Designing a minibinder for ribonuclease VapC9

A proline, the amino acid whose side chain loops back onto its own backbone, sits among the hydrophobic and polar residues of a largely helical patch on ribonuclease VapC9, from the unclassified ANME-2 cluster. That patch is the site for a 63-residue minibinder.

The target sequence is: MKVIIDTNAFMIPVQFGVNIFSELERLGYKDHIAPSSVVRELKGLKMLSKGKDKLAANAGFTLSGECRQVITEGPADDAIVELAIEESCAVLTNDKELQERLANKNVAVVYLRGKTHLEIK

The starting binder is: QETKAEVQARVLIKTALQQFSEEGNVELFQRTERLGAAWAASKDPAEKKRIREQIYDILMRYQ

A model of the two together, with the target as the first chain:
């Protein structure tokens, strides 16, 4: 199964100590997708941030290099919704507004529960 | 050969070491380097998991 990883979700490993790739694989998602719009956001965050925020973005950017990159255009949220429909993939995100947009399009949502593990909504 | 958990640990260790070095944070660099070396040298999956959890604890508490 395929899953798109949102910008903030790439920062979960530093922020909460959760193994996102291991958790996604446990849930059956073995094809991890990093939209180029998300990769670009992570690069911007790591350049502009300091301390833990920089570490989270820097690690997230590097982790995105372990994913299958798909070229996307425009804002990351819009690119995620469009790509999820086009490739019939789930999305890992904790952004409640994006989760509602995805649910309205019948896209499966994966999210961080209790700061400890990933779960399918 | 490398598990998804090991991929994430490797990336976080490398990223943290580089950033701590650039910031001149000698204490966090030395702690992370010691644990990272132990993690890389271990062949026991349970020991590797315990070590990476200690590394993640450092990163979560880092300001």
């Amino acid at each position: 199964m395929k899953v798109i990883i949102d910008t903030n979700a790439f920062m979960i490993p530093v922020q909460f100590g959760v193994n996102i790739f291991s958790e996604l694989e446990r849930l059956g998602y073995k094809d991890h997708i990093a939209p180029s719009s998300v990769v670009r956001e992570l690069k911007g965050l790591k350049m502009l941030s300091k301390g833990k925020d920089k570490l989270a973005a820097n690690a997230g950017f590097t982790l995105s290099g372990e994913c299958r990159q798909v070229i996307t255009e425009g804002p990351a949220d819009d690119a995620i919704v469009e790509l999820a429909i086009e490739e019939s993939c789930a999305v890992l995100t904790n952004d409640k507004e994006l989760q509602e947009r995805l649910a309205n399009k019948n896209v499966a949502v994966v999210y961080l529960r209790g700061k400890t593990h990933l779960e399918i909504k | 050969q490398e598990t998804k958990a090991e991929v994430q640990a490797r990336v976080l260790i490398k990223t943290a070491l580089q950033q701590f070095s650039e910031e001149g944070n000698v204490e966090l660099f030395q702690r992370t380097e010691r644990l990272g070396a132990a993690w890389a040298a271990s062949k026991d999956p349970a020991e590797k998991k315990r070590i990476r959890e200690q590394i993640y604890d450092i990163l979560m508490r880092y300001q």

Every structure here is a prediction, and every effect on binding is computed from the modelled interface rather than measured.

The binder's first helix runs across target P13, F21, A59 and L63, while its third helix and tail lie near target F16, K52 and L55. Each trial mutates the current lead, the best design so far, which is initially the starting binder.

Trial 1 makes the mutation L12->Y in the binder's first helix, and predicted affinity decreases sharply. The leucine nestles among target P13, V14, A59 and L63, whereas with tyrosine the model cannot place the binder reliably. The larger, more polar side chain probably does not fit this hydrophobic spot.

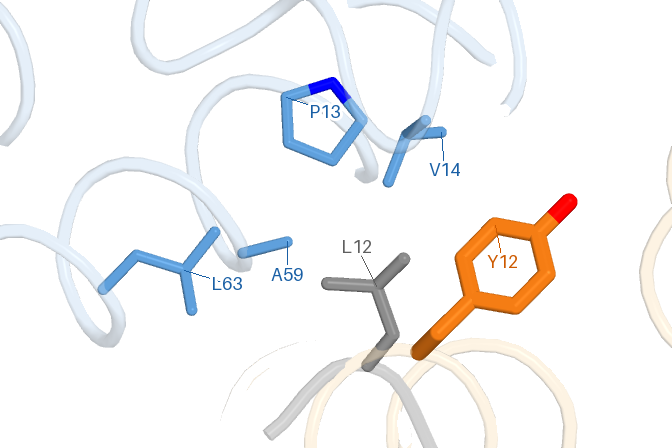
Binder L12->Y beside target P13, V14, A59 and L63, with the old side chain in gray, the new one in orange and target residues in blue. Each close-up shows one of several predicted models, with close polar atoms joined by dashes; the discussion ignores those that don't recur across predictions.

In trial 2, Y62->F in the binder's tail gives a much lower predicted affinity. Tyrosine rests against target G51, K52 and L55, but phenylalanine finds no lasting partner and the binder shifts. Only a hydroxyl is removed, so it may help seat the ring, though the contacts do not show how.

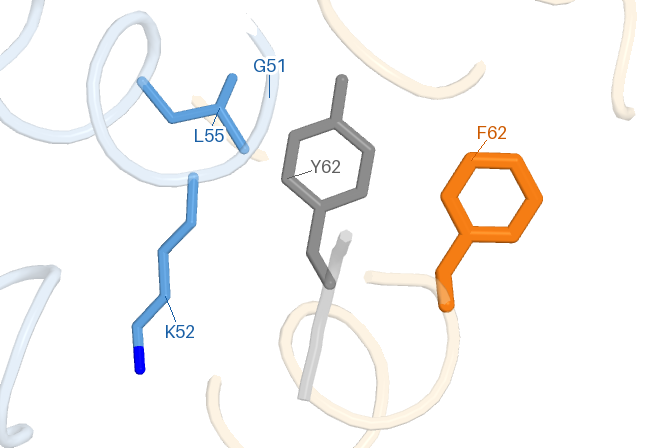
Binder Y62->F with target G51, K52 and L55.

Trial 3, M60->A in the binder's third helix, leaves predicted affinity about the same. Contact with target F16 and G17 disappears, while the backbone hydrogen bond to target K52 survives. The methionine side chain appears to add little, but with no gain the current lead keeps it.

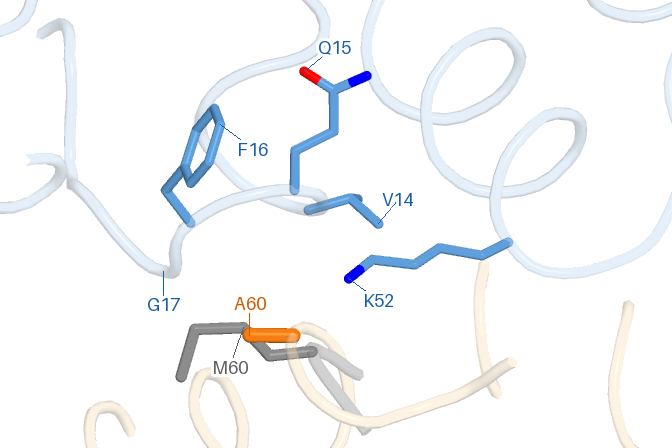
Binder M60->A near target F16, G17 and K52.

Trial 4 introduces R52->Y on the same helix and is expected to reduce affinity greatly. The arginine has no consistent contact with the target, and the tyrosine only grazes target P13 and G17. The binder shifts and its L12 leaves target P13, suggesting that the ring disturbs more than it contributes.

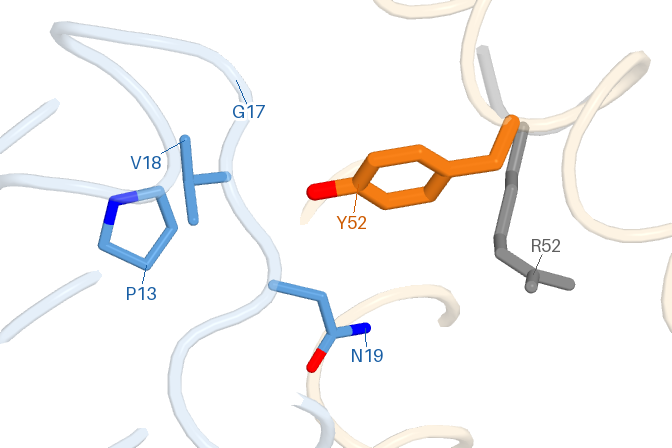
Binder R52->Y near target P13, G17, V18 and N19.

With A16->Q in its first helix, the binder of trial 5 is far less likely to bind, by the model. Glutamine leans on target L55, which alanine only brushes, but binder L12 parts from target A59 and binder R10 loses its salt bridge to target E66. That bridge also vanishes harmlessly in trial 3, so disturbed packing seems the likelier cause.

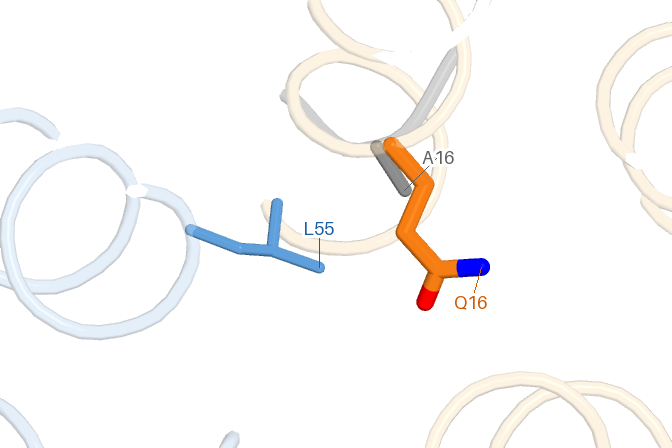
Binder A16->Q beside target L55.

Trial 6 makes Q8->E in the binder's first helix, and predicted affinity increases. Glutamine hydrogen bonds to the backbone of target V18 and I20. Glutamate bonds to the backbone of target I20 and F21 and fits against both, while keeping contact with P13, N19 and L63. Target I20 and F21 begin a helix, where free backbone NH groups often welcome a negative charge, a plausible reason for the gain. This design becomes the current lead.

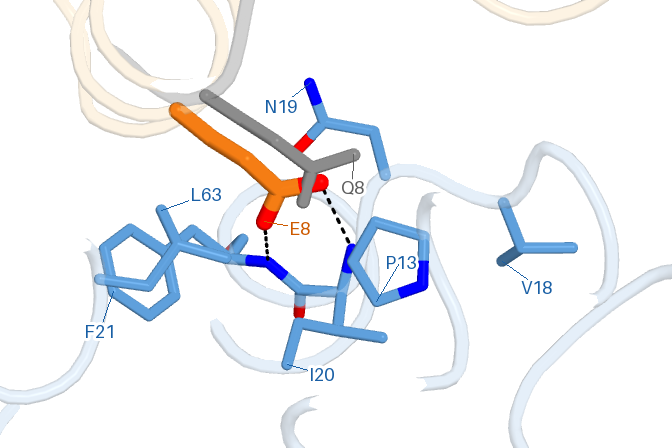
Binder Q8->E among target P13, V18, N19, I20, F21 and L63.

Trial 7 pairs L12->M with Y62->H, and predicted affinity is far lower. Methionine touches target P13 and V14 but misses A59 and L63, and histidine gives up the tail's hold on target G51, K52 and L55. Either loss could be responsible.

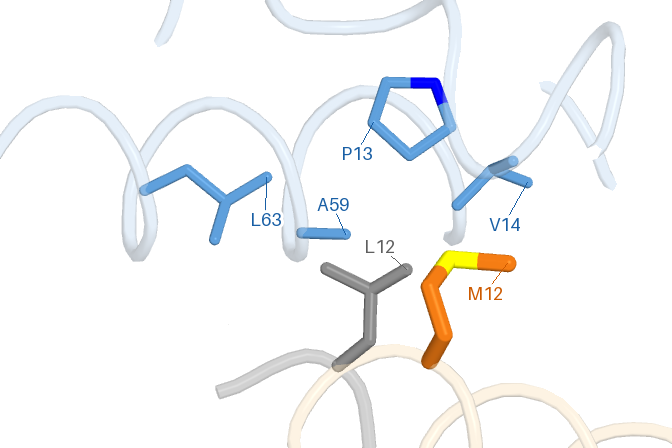
Binder L12->M with target P13, V14, A59 and L63.

In trial 8, T15->L in the binder's first helix is expected to reduce affinity severely. Both side chains meet target N58 and A59, yet the binder adopts a different pose. The local contacts do not explain this, although leucine's bulk may be hard to accommodate.

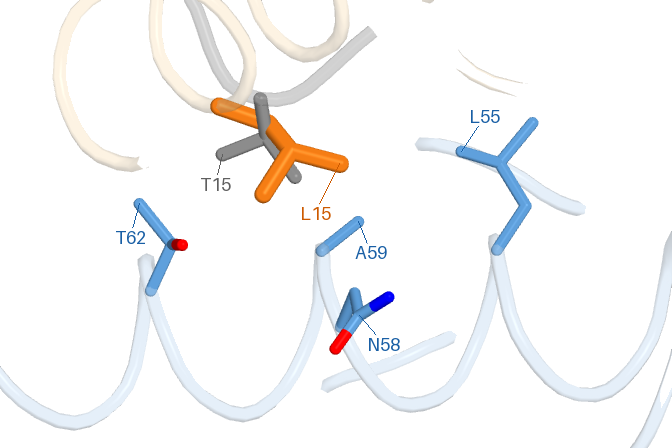
Binder T15->L near target L55, N58, A59 and T62.

Trial 9 combines T15->L with L59->W in the binder's third helix, and predicted affinity decreases. The new leucine keeps target A59 but loses N58, while tryptophan lies against target L55 as its predecessor does. The binder shifts, pulling its L12 off target A59 and L63. The decrease is milder than with T15->L alone, so tryptophan may partly compensate, but neither mutation is kept.

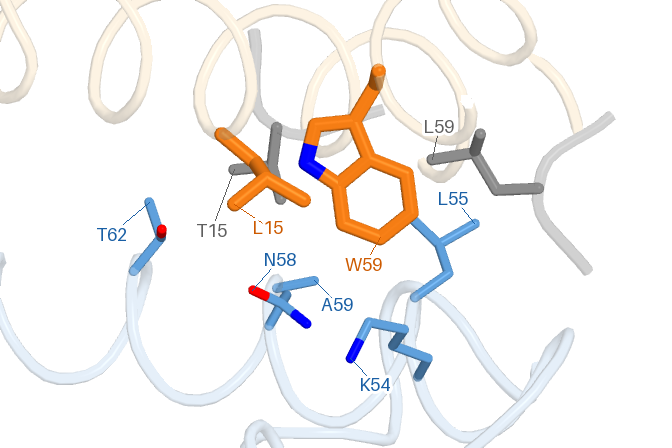
Binder T15->L and L59->W with target K54, L55, N58, A59 and T62.

Trial 10 brings K4->R and Q19->H, toward opposite ends of the binder's first helix, and the pair is expected to enhance affinity. Arginine retains lysine's contacts with target F21, E25 and H32 and adds hydrogen bonds to H32 and the backbone of E66, as suits its broad guanidinium group. Histidine lies against target G51, K54 and L55, without glutamine's hydrogen bonds to the target backbone. Arginine's new bonds are a tempting explanation, but neither mutation is tested alone. Both join E8 in the current lead.

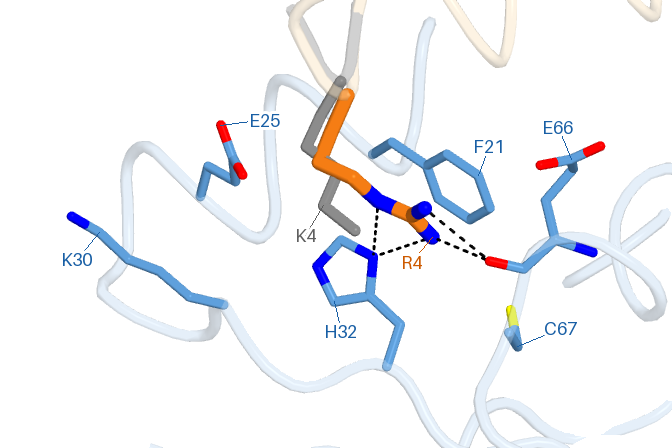
Binder K4->R near target F21, E25, H32 and E66.

Predicted affinity is lower in trial 11, with Y62->D in the binder's tail. Aspartate does not maintain the contacts with target G51, K52 and L55. A negative charge near that lysine seems a poor substitute for tyrosine's reach and surface.

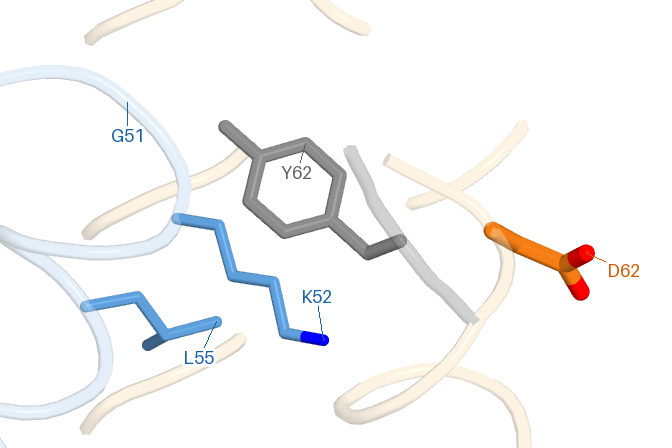
Binder Y62->D with target G51, K52 and L55.

Trial 12 applies E8->Q and R52->H, making the design less likely to bind, by the model. Glutamine returns to the backbone of target V18 and I20, abandoning F21, and histidine only skims target N19, which binder R52 now contacts. The result agrees with trial 6 in favoring glutamate, though histidine may share the blame.

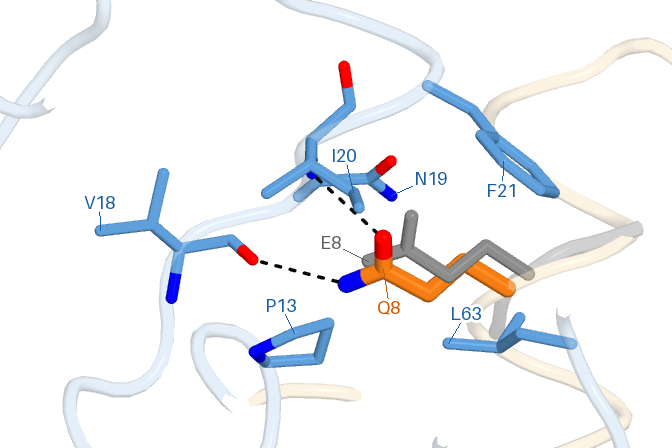
Binder E8->Q among target P13, V18, N19, I20, F21 and L63.

In trial 13, M60->L leaves predicted affinity essentially unchanged. Leucine reproduces methionine's contact with target F16 and its backbone hydrogen bond to target K52. As with alanine, the position looks tolerant, and the current lead stands.

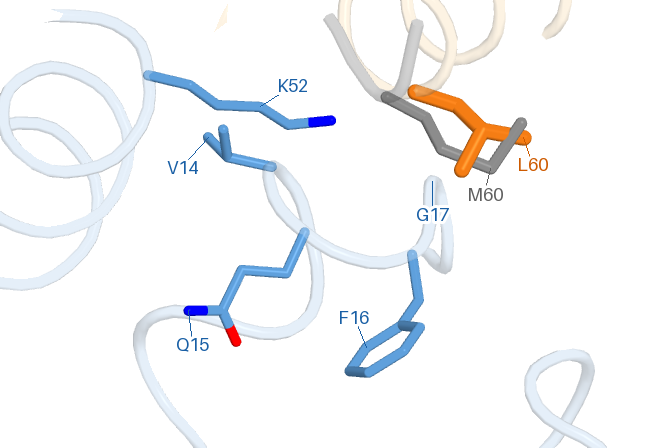
Binder M60->L near target F16, G17 and K52.

Trial 14 makes R4->Y and V11->I in the binder's first helix, and predicted affinity decreases steeply. Tyrosine stays against target F21, E25 and H32 but trades arginine's hydrogen bonds for bonding to the backbone of target K30. Isoleucine reaches target E66 as well as T62 and L63. Meanwhile binder E8 loses its close fit with target I20 and F21, a possibly costly change that could stem from either mutation.

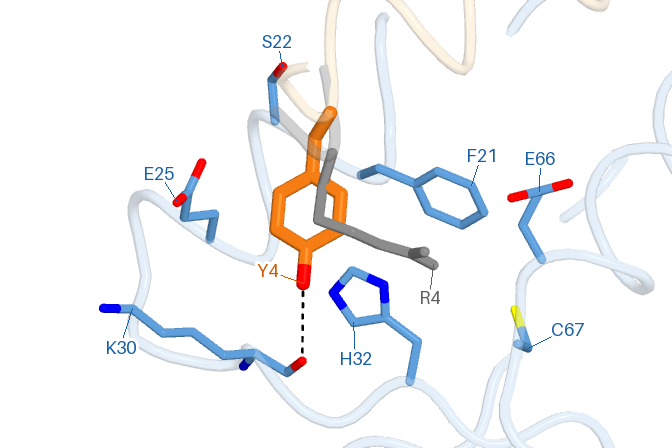
Binder R4->Y near target F21, E25, K30, H32 and E66.

Trial 15, with Y56->F and L59->P in the binder's third helix, is expected to reduce affinity. Phenylalanine still covers target P13, G17, V18 and N19 but lacks tyrosine's hydrogen bond to N19. Proline keeps leucine's contact with target V14 and gains a backbone hydrogen bond to target K52, while binder L12 slips off target P13 and L63. The missing hydroxyl and proline's tendency to distort helices could both contribute.

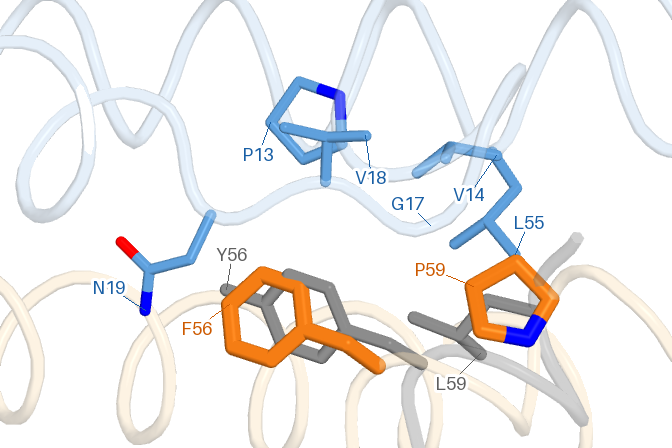
Binder Y56->F and L59->P with target P13, V14, G17, V18 and N19.

For L12->E in trial 16, predicted affinity is much lower. Glutamate holds none of leucine's contacts with target P13, A59 and L63, and the binder shifts. Burying a charge among those nonpolar side chains is probably too costly.

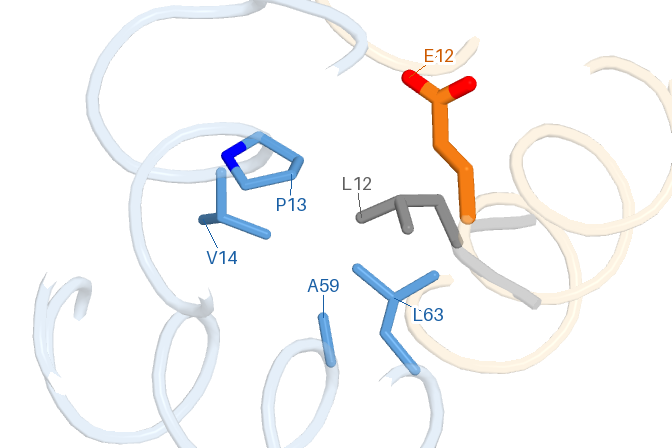
Binder L12->E with target P13, V14, A59 and L63.

The best design overall comes from trial 10 and carries K4->R, Q8->E and Q19->H. Its predicted affinity is far higher than the starting binder's, and its interface is modelled with confidence.

Its sequence is: QETRAEVEARVLIKTALQHFSEEGNVELFQRTERLGAAWAASKDPAEKKRIREQIYDILMRYQ

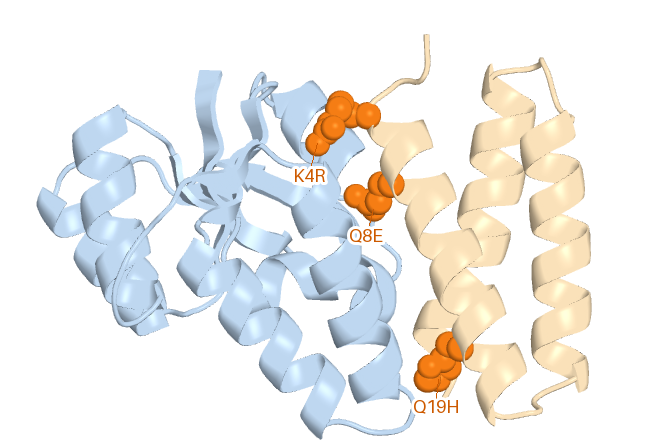
The whole final complex, with the target in pale blue, the binder in pale orange and binder R4, E8 and H19 as orange spheres.

Against this target, the predictions favor a first helix that presents glutamate at position 8 to the backbone of target I20 and F21, and leucine at position 12 to target P13, A59 and L63. As a pair, they also favor binder R4, hydrogen bonding to target H32 and E66, and binder H19 beside target L55. The binder's tail does best with tyrosine at position 62, ahead of phenylalanine or aspartate. Binder V11 and Y56 are sensible to retain, though each is changed only alongside another mutation, while binder position 60 accepts methionine, leucine or alanine.

The predictions argue against tyrosine or a negative charge at binder position 12, extra bulk at 15 or 16, and tyrosine at 52. Proline in the third helix also merits caution. In these models, a new contact seldom pays when it unsettles the fit of the first helix.